# A nanobody interface on a UTRA domain-containing protein from Clostridium

This site on a Clostridium UTRA domain-containing protein poses a mixed chemical problem. A strand offers backbone hydrogen bonds, nonpolar side chains lie beside it, and a neighbouring helix carries charges of both signs. The binder, a 126-residue nanobody, must cover this surface without burying polar groups that lack partners. All structures and effects on binding described here are computed, not measured.

Target sequence: MYKINRLRLVDGEAVANEVVYIPCEYCGFVTRDDLEGSLFKLLEEKGHIIESTESSLAAVIMDDELKDLFNVDKQVPLLKSHNTALNSEGEIIYVEDAIYRSDKYILEINISKREGKLK

Starting nanobody sequence: QVQLQESGGGLVMTGGSLRLSCAVSGRTSDVYGVAWFRQAPGKEREFVSGMEWDGTFTYSADSVKDRFTISRDKTKNTVYLQMNSLKPEDTAVYYCAAETKGDGEGVFDPSSYDYWGQGTQVTVSS

Predicted starting complex, target first:
Amino acid sequence: MYKINRLRLVDGEAVANEVVYIPCEYCGFVTRDDLEGSLFKLLEEKGHIIESTESSLAAVIMDDELKDLFNVDKQVPLLKSHNTALNSEGEIIYVEDAIYRSDKYILEINISKREGKLK
Amino acid sequence: QVQLQESGGGLVMTGGSLRLSCAVSGRTSDVYGVAWFRQAPGKEREFVSGMEWDGTFTYSADSVKDRFTISRDKTKNTVYLQMNSLKPEDTAVYYCAAETKGDGEGVFDPSSYDYWGQGTQVTVSS
């Protein structure tokens, strides 16, 4: 898997760090424009359809490494996510580890039944 | 025109560490990204690690993703490759390369990089 690390900035301030792991056969076509856009949309356009995700969320306490990463000298609230996306054959399309400053970033999650998408 | 000069290669024991440096000079305002590639004898040149020039993205090959870290000194236009937990399989000539076109080529492909350094030898002994 290739590792892609993104530091997200808002007004020059780091608010999230996202680490994505994608299989090598999927990433031979990743361009600079693809990195700046939706990498997951690129994977779908290449025929790698997400059937399911396995996700976890946890609150975490900022340590010295995270203070350096976010360039802060105080404790701020952090949310850590871990996501694994699978295709219909149970193969991993990607794995993502992300850390968000929850004082600057709101994660919005919609959970619904699969209505009209099973066919 | 962009020039790249690698340094920091050498002989190291298995499990050891090295830090490679790539000094980037010339028209550095044209640079979109810098990457490290390596070539072992009798093998094709392979992607190791790369980054956007503004530091917002870094990317690494699977074989090195937990051991090698790419970084940039913004004050010196120097890109580093910190190599930890070195293995004999890491023995190669290491090249730094710059992309100045930004025209949608793949970031892991050597053909996307239009300026190259001379290379620095890294040898990992058991």

Numbering is sequential along each chain and follows no antibody scheme. Residues belong to the binder unless assigned to the target.

In the starting model, the first lead, CDR2 and the adjoining framework pair through their backbone with target M1, K3, N5 and L7. CDR3 lies against the loop around target V30, while E52 and E99 form salt bridges with target R32.

## The nonpolar patch and the adjoining strand

Scoring of Y59H with F108K against the target places this mutant below the current lead. Y59 normally rests on target I4 and L35, and F108 on target Y2, I4, C27 and V30. The mutant has no reliable pose, but a smaller polar ring and a charged amine plausibly suit these nonpolar surfaces poorly.

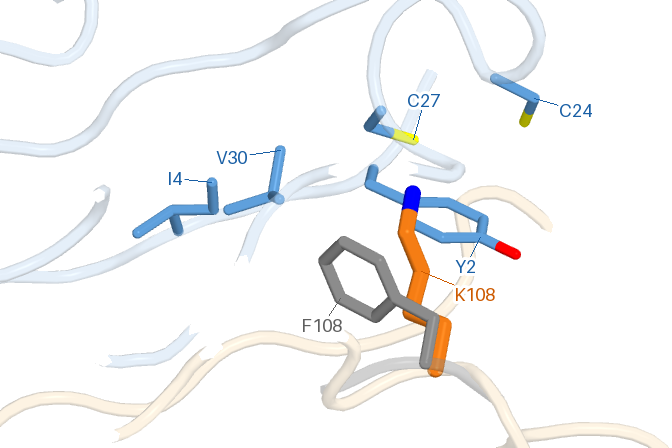
F108K, laid onto the earlier design's pose, near target Y2, I4, C24, C27 and V30, with the old side chain gray, the new one orange and target residues blue. Throughout, dashed lines are the polar contacts of just the one model drawn; some don't hold up in repeat predictions, and the text doesn't count them.

Predicted affinity decreases following G104P and F108I, and the binding mode becomes uncertain. In CDR3, G104 only grazes target T31. Proline may restrict the loop, or isoleucine may cover the patch less well than a flat ring.

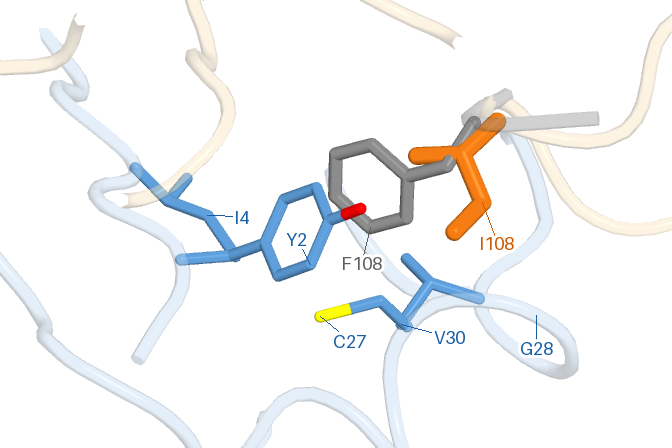
F108I beside target Y2, I4, C27, G28 and V30.

With T58F and G106L, the binder is expected to stick about as tightly as before. F58 keeps the backbone hydrogen bond to target N5 and adds side-chain contact with it, while L106, like the glycine, only brushes target V30 and T31. Elsewhere, Y32 leaves target R32 and F108 leaves target I4. The lead is unchanged.

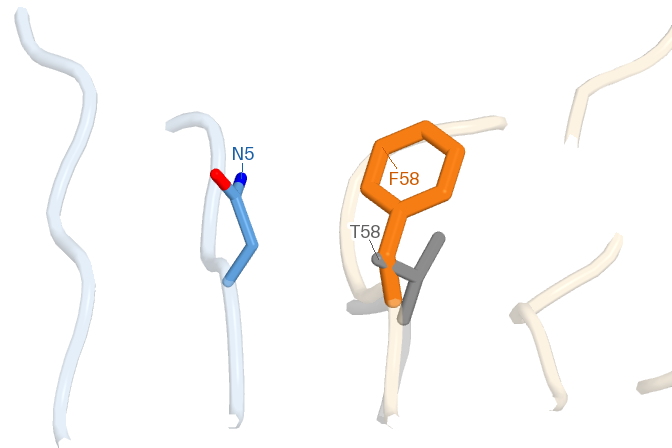
T58F beside target N5.

G106L combined with F108I weakens predicted binding and leaves no dependable pose. Because L106 is tolerated in the preceding mutant, suspicion falls on the loss of the aromatic ring at 108.

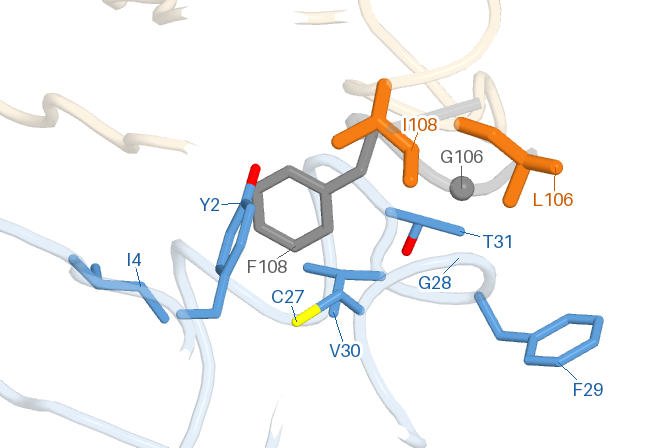
F108I and G106L near target Y2, I4 and C27 through T31.

The mutant carrying G33W and T56W is computed to rank below the current lead. G33 in CDR1 lies at the edge of target R32, and T56 in CDR2 bonds to the backbone of target L7. Either indole could crowd the interface, although the model is too uncertain to show this.

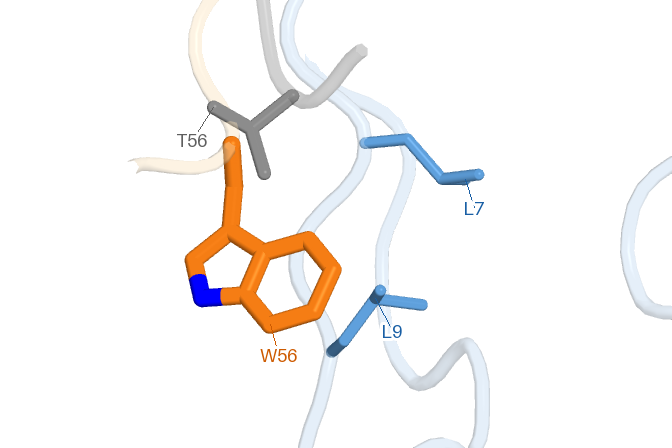
T56W beside target L7 and L9.

Modelled affinity falls after Y59F and F108R, again without a settled pose. Position 59 loses only a hydroxyl, whereas arginine brings a charge to the patch around target C27 and V30, making it the likelier cause.

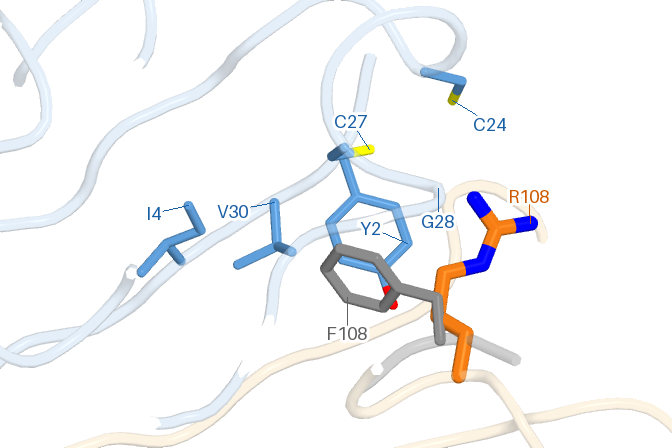
F108R beside target Y2, I4, C24, C27, G28 and V30.

## CDR2 between strand and helix

Put simply, F57Y with Y59R is predicted to make the binder stick less tightly. The original rings both lie on target I4 and L35, and F57 also meets target R6. No trustworthy pose emerges, but arginine may be unwelcome on nonpolar surface close to target R32.

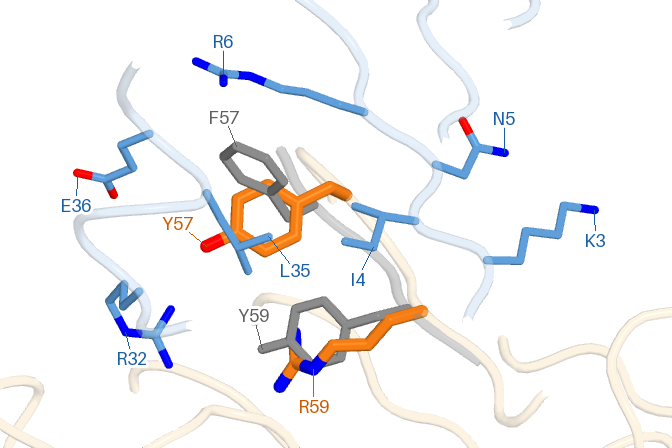
F57Y and Y59R near target K3 through R6, R32, L35 and E36.

F57T together with E105K greatly improves predicted binding, and this mutant becomes the current lead. Threonine only skims target I4, N5, R6 and L35, while T56 gains contact with target L9. Position 105 in CDR3 remains peripheral to target T31. The smaller side chain may let CDR2 settle along the strand, or the charge reversal may suit nearby acidic target residues; the contacts do not decide between these.

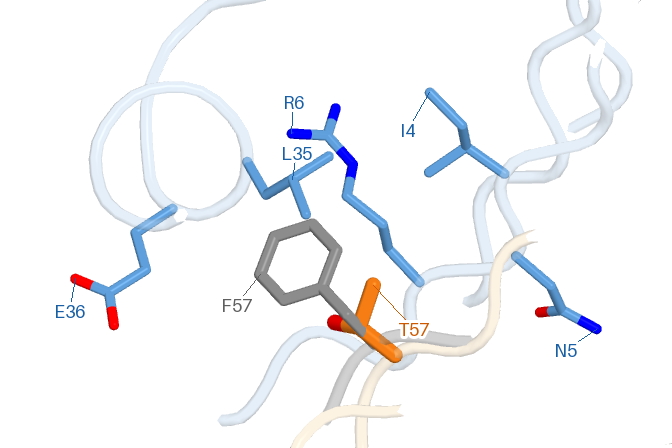
F57T beside target I4, N5, R6, L35 and E36.

## Around target R32

Scoring places G33W with E52Y far below the current lead, with no credible pose. Tyrosine cannot make the salt bridge from position 52 to target R32, and both replacements add bulk near that arginine, so crowding is a reasonable inference.

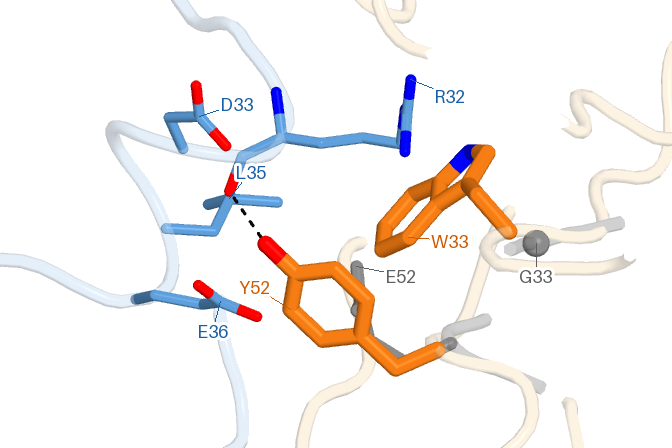
E52Y and G33W near target R32, D33, L35 and E36.

Predicted affinity drops sharply following E52Q and F108K. Q52 loses the salt bridge and makes only glancing contact with target R32. K108 still reaches target Y2 but leaves target C27 and V30. In the framework, A61 separates from target Y2 as K65 gains target M1.

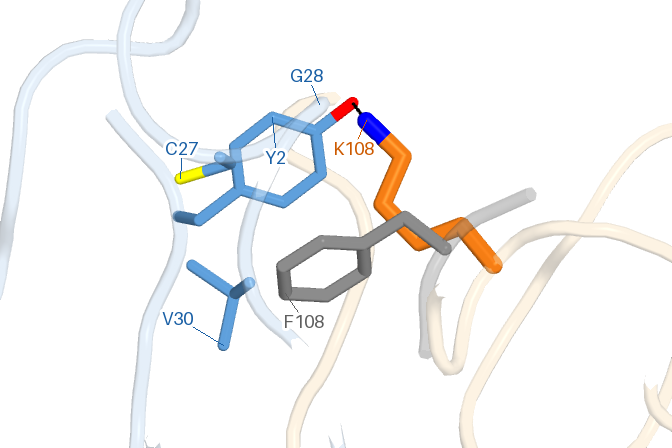
F108K beside target Y2, C27, G28 and V30.

Y32S with E52Q leaves the binder sticking about as well as before in the model, and the lead stands. S32 hydrogen-bonds to target R32 without the tyrosine's packing, Q52 rests against that arginine, and Y59 gains target I4. This salt bridge therefore appears dispensable here, which points to F108K as the main liability in the preceding mutant.

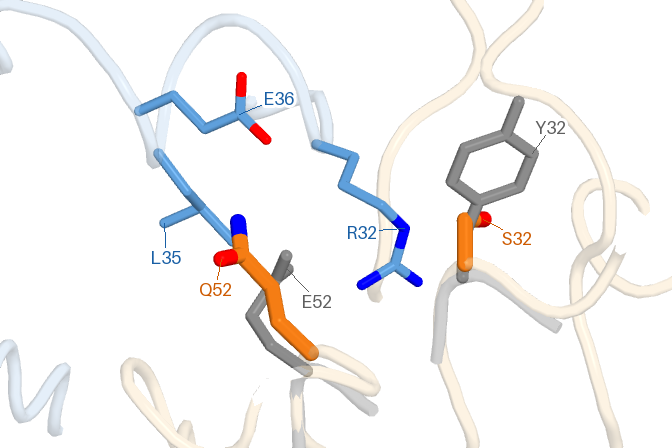
E52Q and Y32S near target R32, L35 and E36.

## CDR3 along the target loop and helix

T57F with V107I weakens predicted binding. The restored ring covers target I4, R6 and L35, and F47 and Y59 gain target Y2 and I4 respectively, but T56 loses target L9. I107 keeps the backbone bond to target V30 and now packs against that residue too. Added contacts evidently need not mean a better fit.

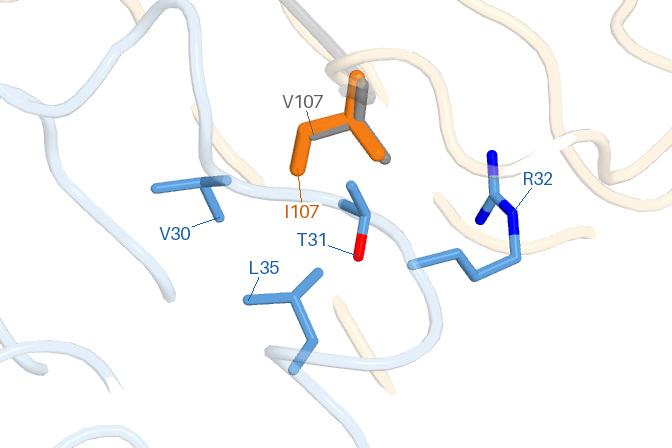
V107I, in the mutant with T57F, beside target V30, T31, R32 and L35.

G102N with V107I scores above the current lead in the prediction and replaces it. N102 hydrogen-bonds to target D33, where glycine has no steady contact. I107 again adds target V30 to the valine's contacts with target T31, R32 and L35, and E52 gains target L35. The contrast with the preceding mutant suggests that phenylalanine at 57 is unfavorable, though neither replacement here is tested alone.

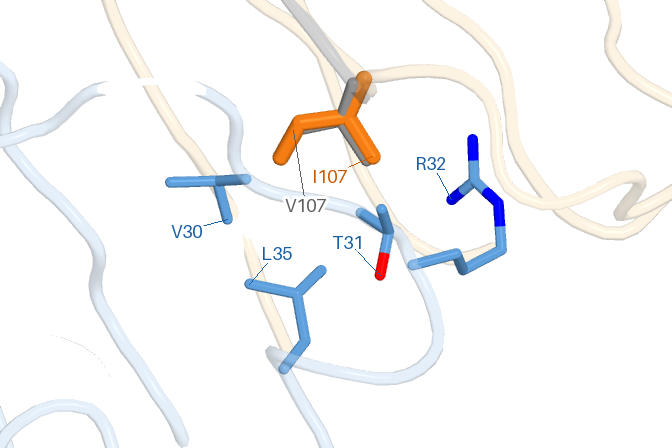
V107I, in the mutant with G102N, beside target V30, T31, R32 and L35.

Computed affinity is roughly maintained following Y59L and I107L, so neither is carried forward. L59 keeps target I4 but gives up target L35 and the tyrosine's hydrogen bond to target R32. L107 retains the backbone bond while packing less on target V30, and E52 packs less on target R32. Aliphatic side chains seem adequate at both positions.

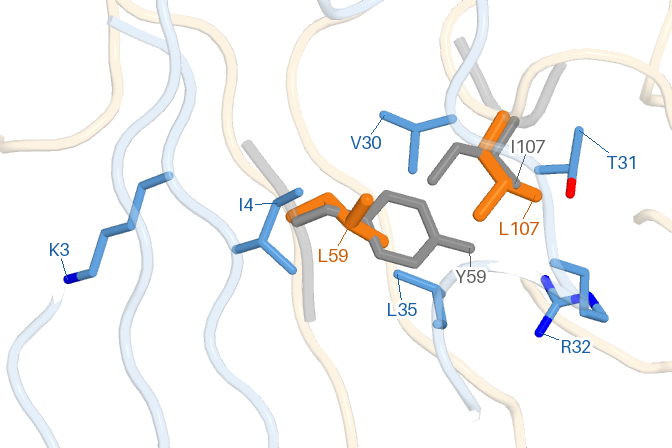
I107L and Y59L near target K3, I4, V30, T31, R32 and L35.

E99D with S112A, both in CDR3, is predicted to make the binder stick more tightly, and this mutant becomes the lead. The shorter D99 preserves the salt bridge and packing with target R32, while position 112 has no steady contact before or after. E52 is no longer close to target E36, so relief of charge repulsion may contribute.

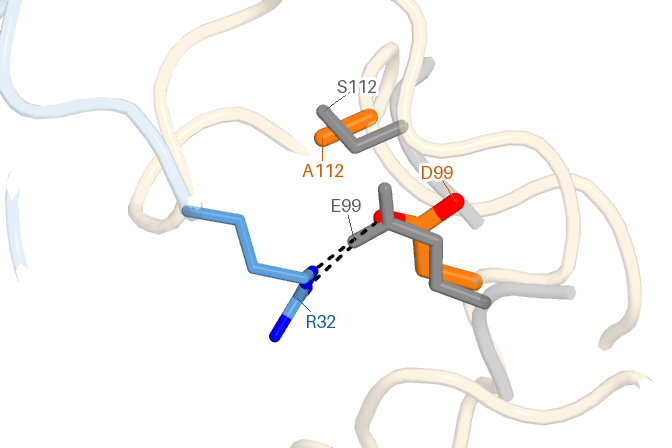
E99D and S112A with target R32.

Y32K with D99G has little effect on predicted binding and is not retained. K32 still lies against target R32, but G99 loses the salt bridge, N102 slips off that arginine, and F47 leaves target Y2. The remaining E52 salt bridge may suffice, although the contacts do not otherwise explain this tolerance.

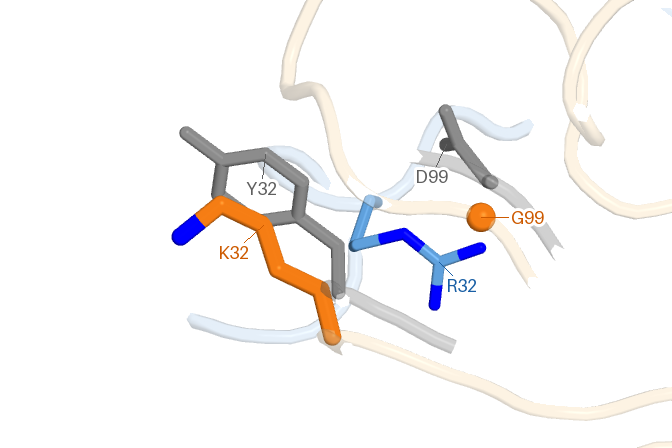
Y32K and D99G with target R32.

## The nonpolar contacts of CDR2 and CDR3

Scoring puts Y59W with F108K far below the current lead. W59 keeps target L35 but loses target I4 and the hydrogen bond to target R32, while K108 again abandons target C27 and V30. F47 leaves target Y2, and E52 shifts from target L35 toward the like charge of target E36. Poorer nonpolar coverage probably accounts for much of the loss.

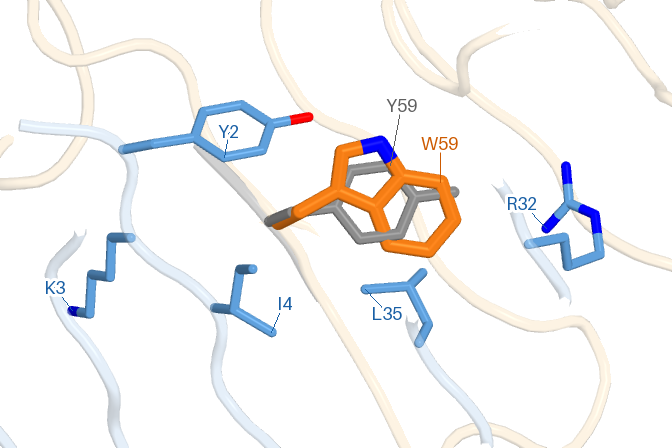
Y59W beside target Y2, K3, I4, R32 and L35.

Predicted affinity decreases steeply after I107F and Y113R. F107 loses the backbone bond to target V30 and the packing on target T31, R32 and L35, and R113 lacks even the tyrosine's faint contact with target R32. Y32 also leaves that arginine, and E52 and T57 leave target L35. The ring may be too bulky, and the added charge may repel target R32.

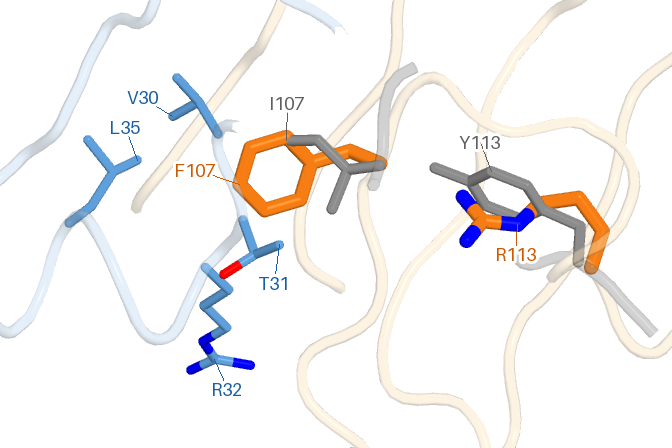
I107F and Y113R near target V30, T31, R32 and L35.

## The final interface

The best design carries F57T, E99D, G102N, E105K, V107I and S112A. It is predicted to bind far better than the starting nanobody, with moderate confidence in the modelled interface.

Final sequence: QVQLQESGGGLVMTGGSLRLSCAVSGRTSDVYGVAWFRQAPGKEREFVSGMEWDGTTTYSADSVKDRFTISRDKTKNTVYLQMNSLKPEDTAVYYCAADTKNDGKGIFDPSAYDYWGQGTQVTVSS

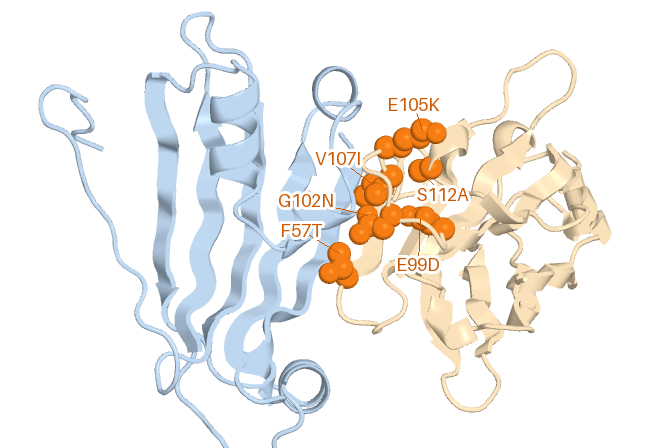
The whole final complex, with the target pale blue, the binder pale orange and side chains that differ from the start as orange spheres.

The predictions favor a binder that pairs its backbone with the target strand through positions 56, 58 and 60, and with target V30 through position 107. They favor phenylalanine at 108, over target Y2, C27 and V30, and a medium-sized aliphatic side chain at 107. Tyrosine or leucine suits 59, and small threonine appears preferable to an aromatic ring at 57. Around the helix, they favor asparagine at 102 for target D33 and an acidic partner for target R32, although the salt bridge from either 52 or 99 can be lost.

The predictions disfavor mutants with a positive charge or isoleucine at 108, tryptophan at 33, or phenylalanine at 107. Because every mutant carries paired replacements, these preferences for single positions remain inferences.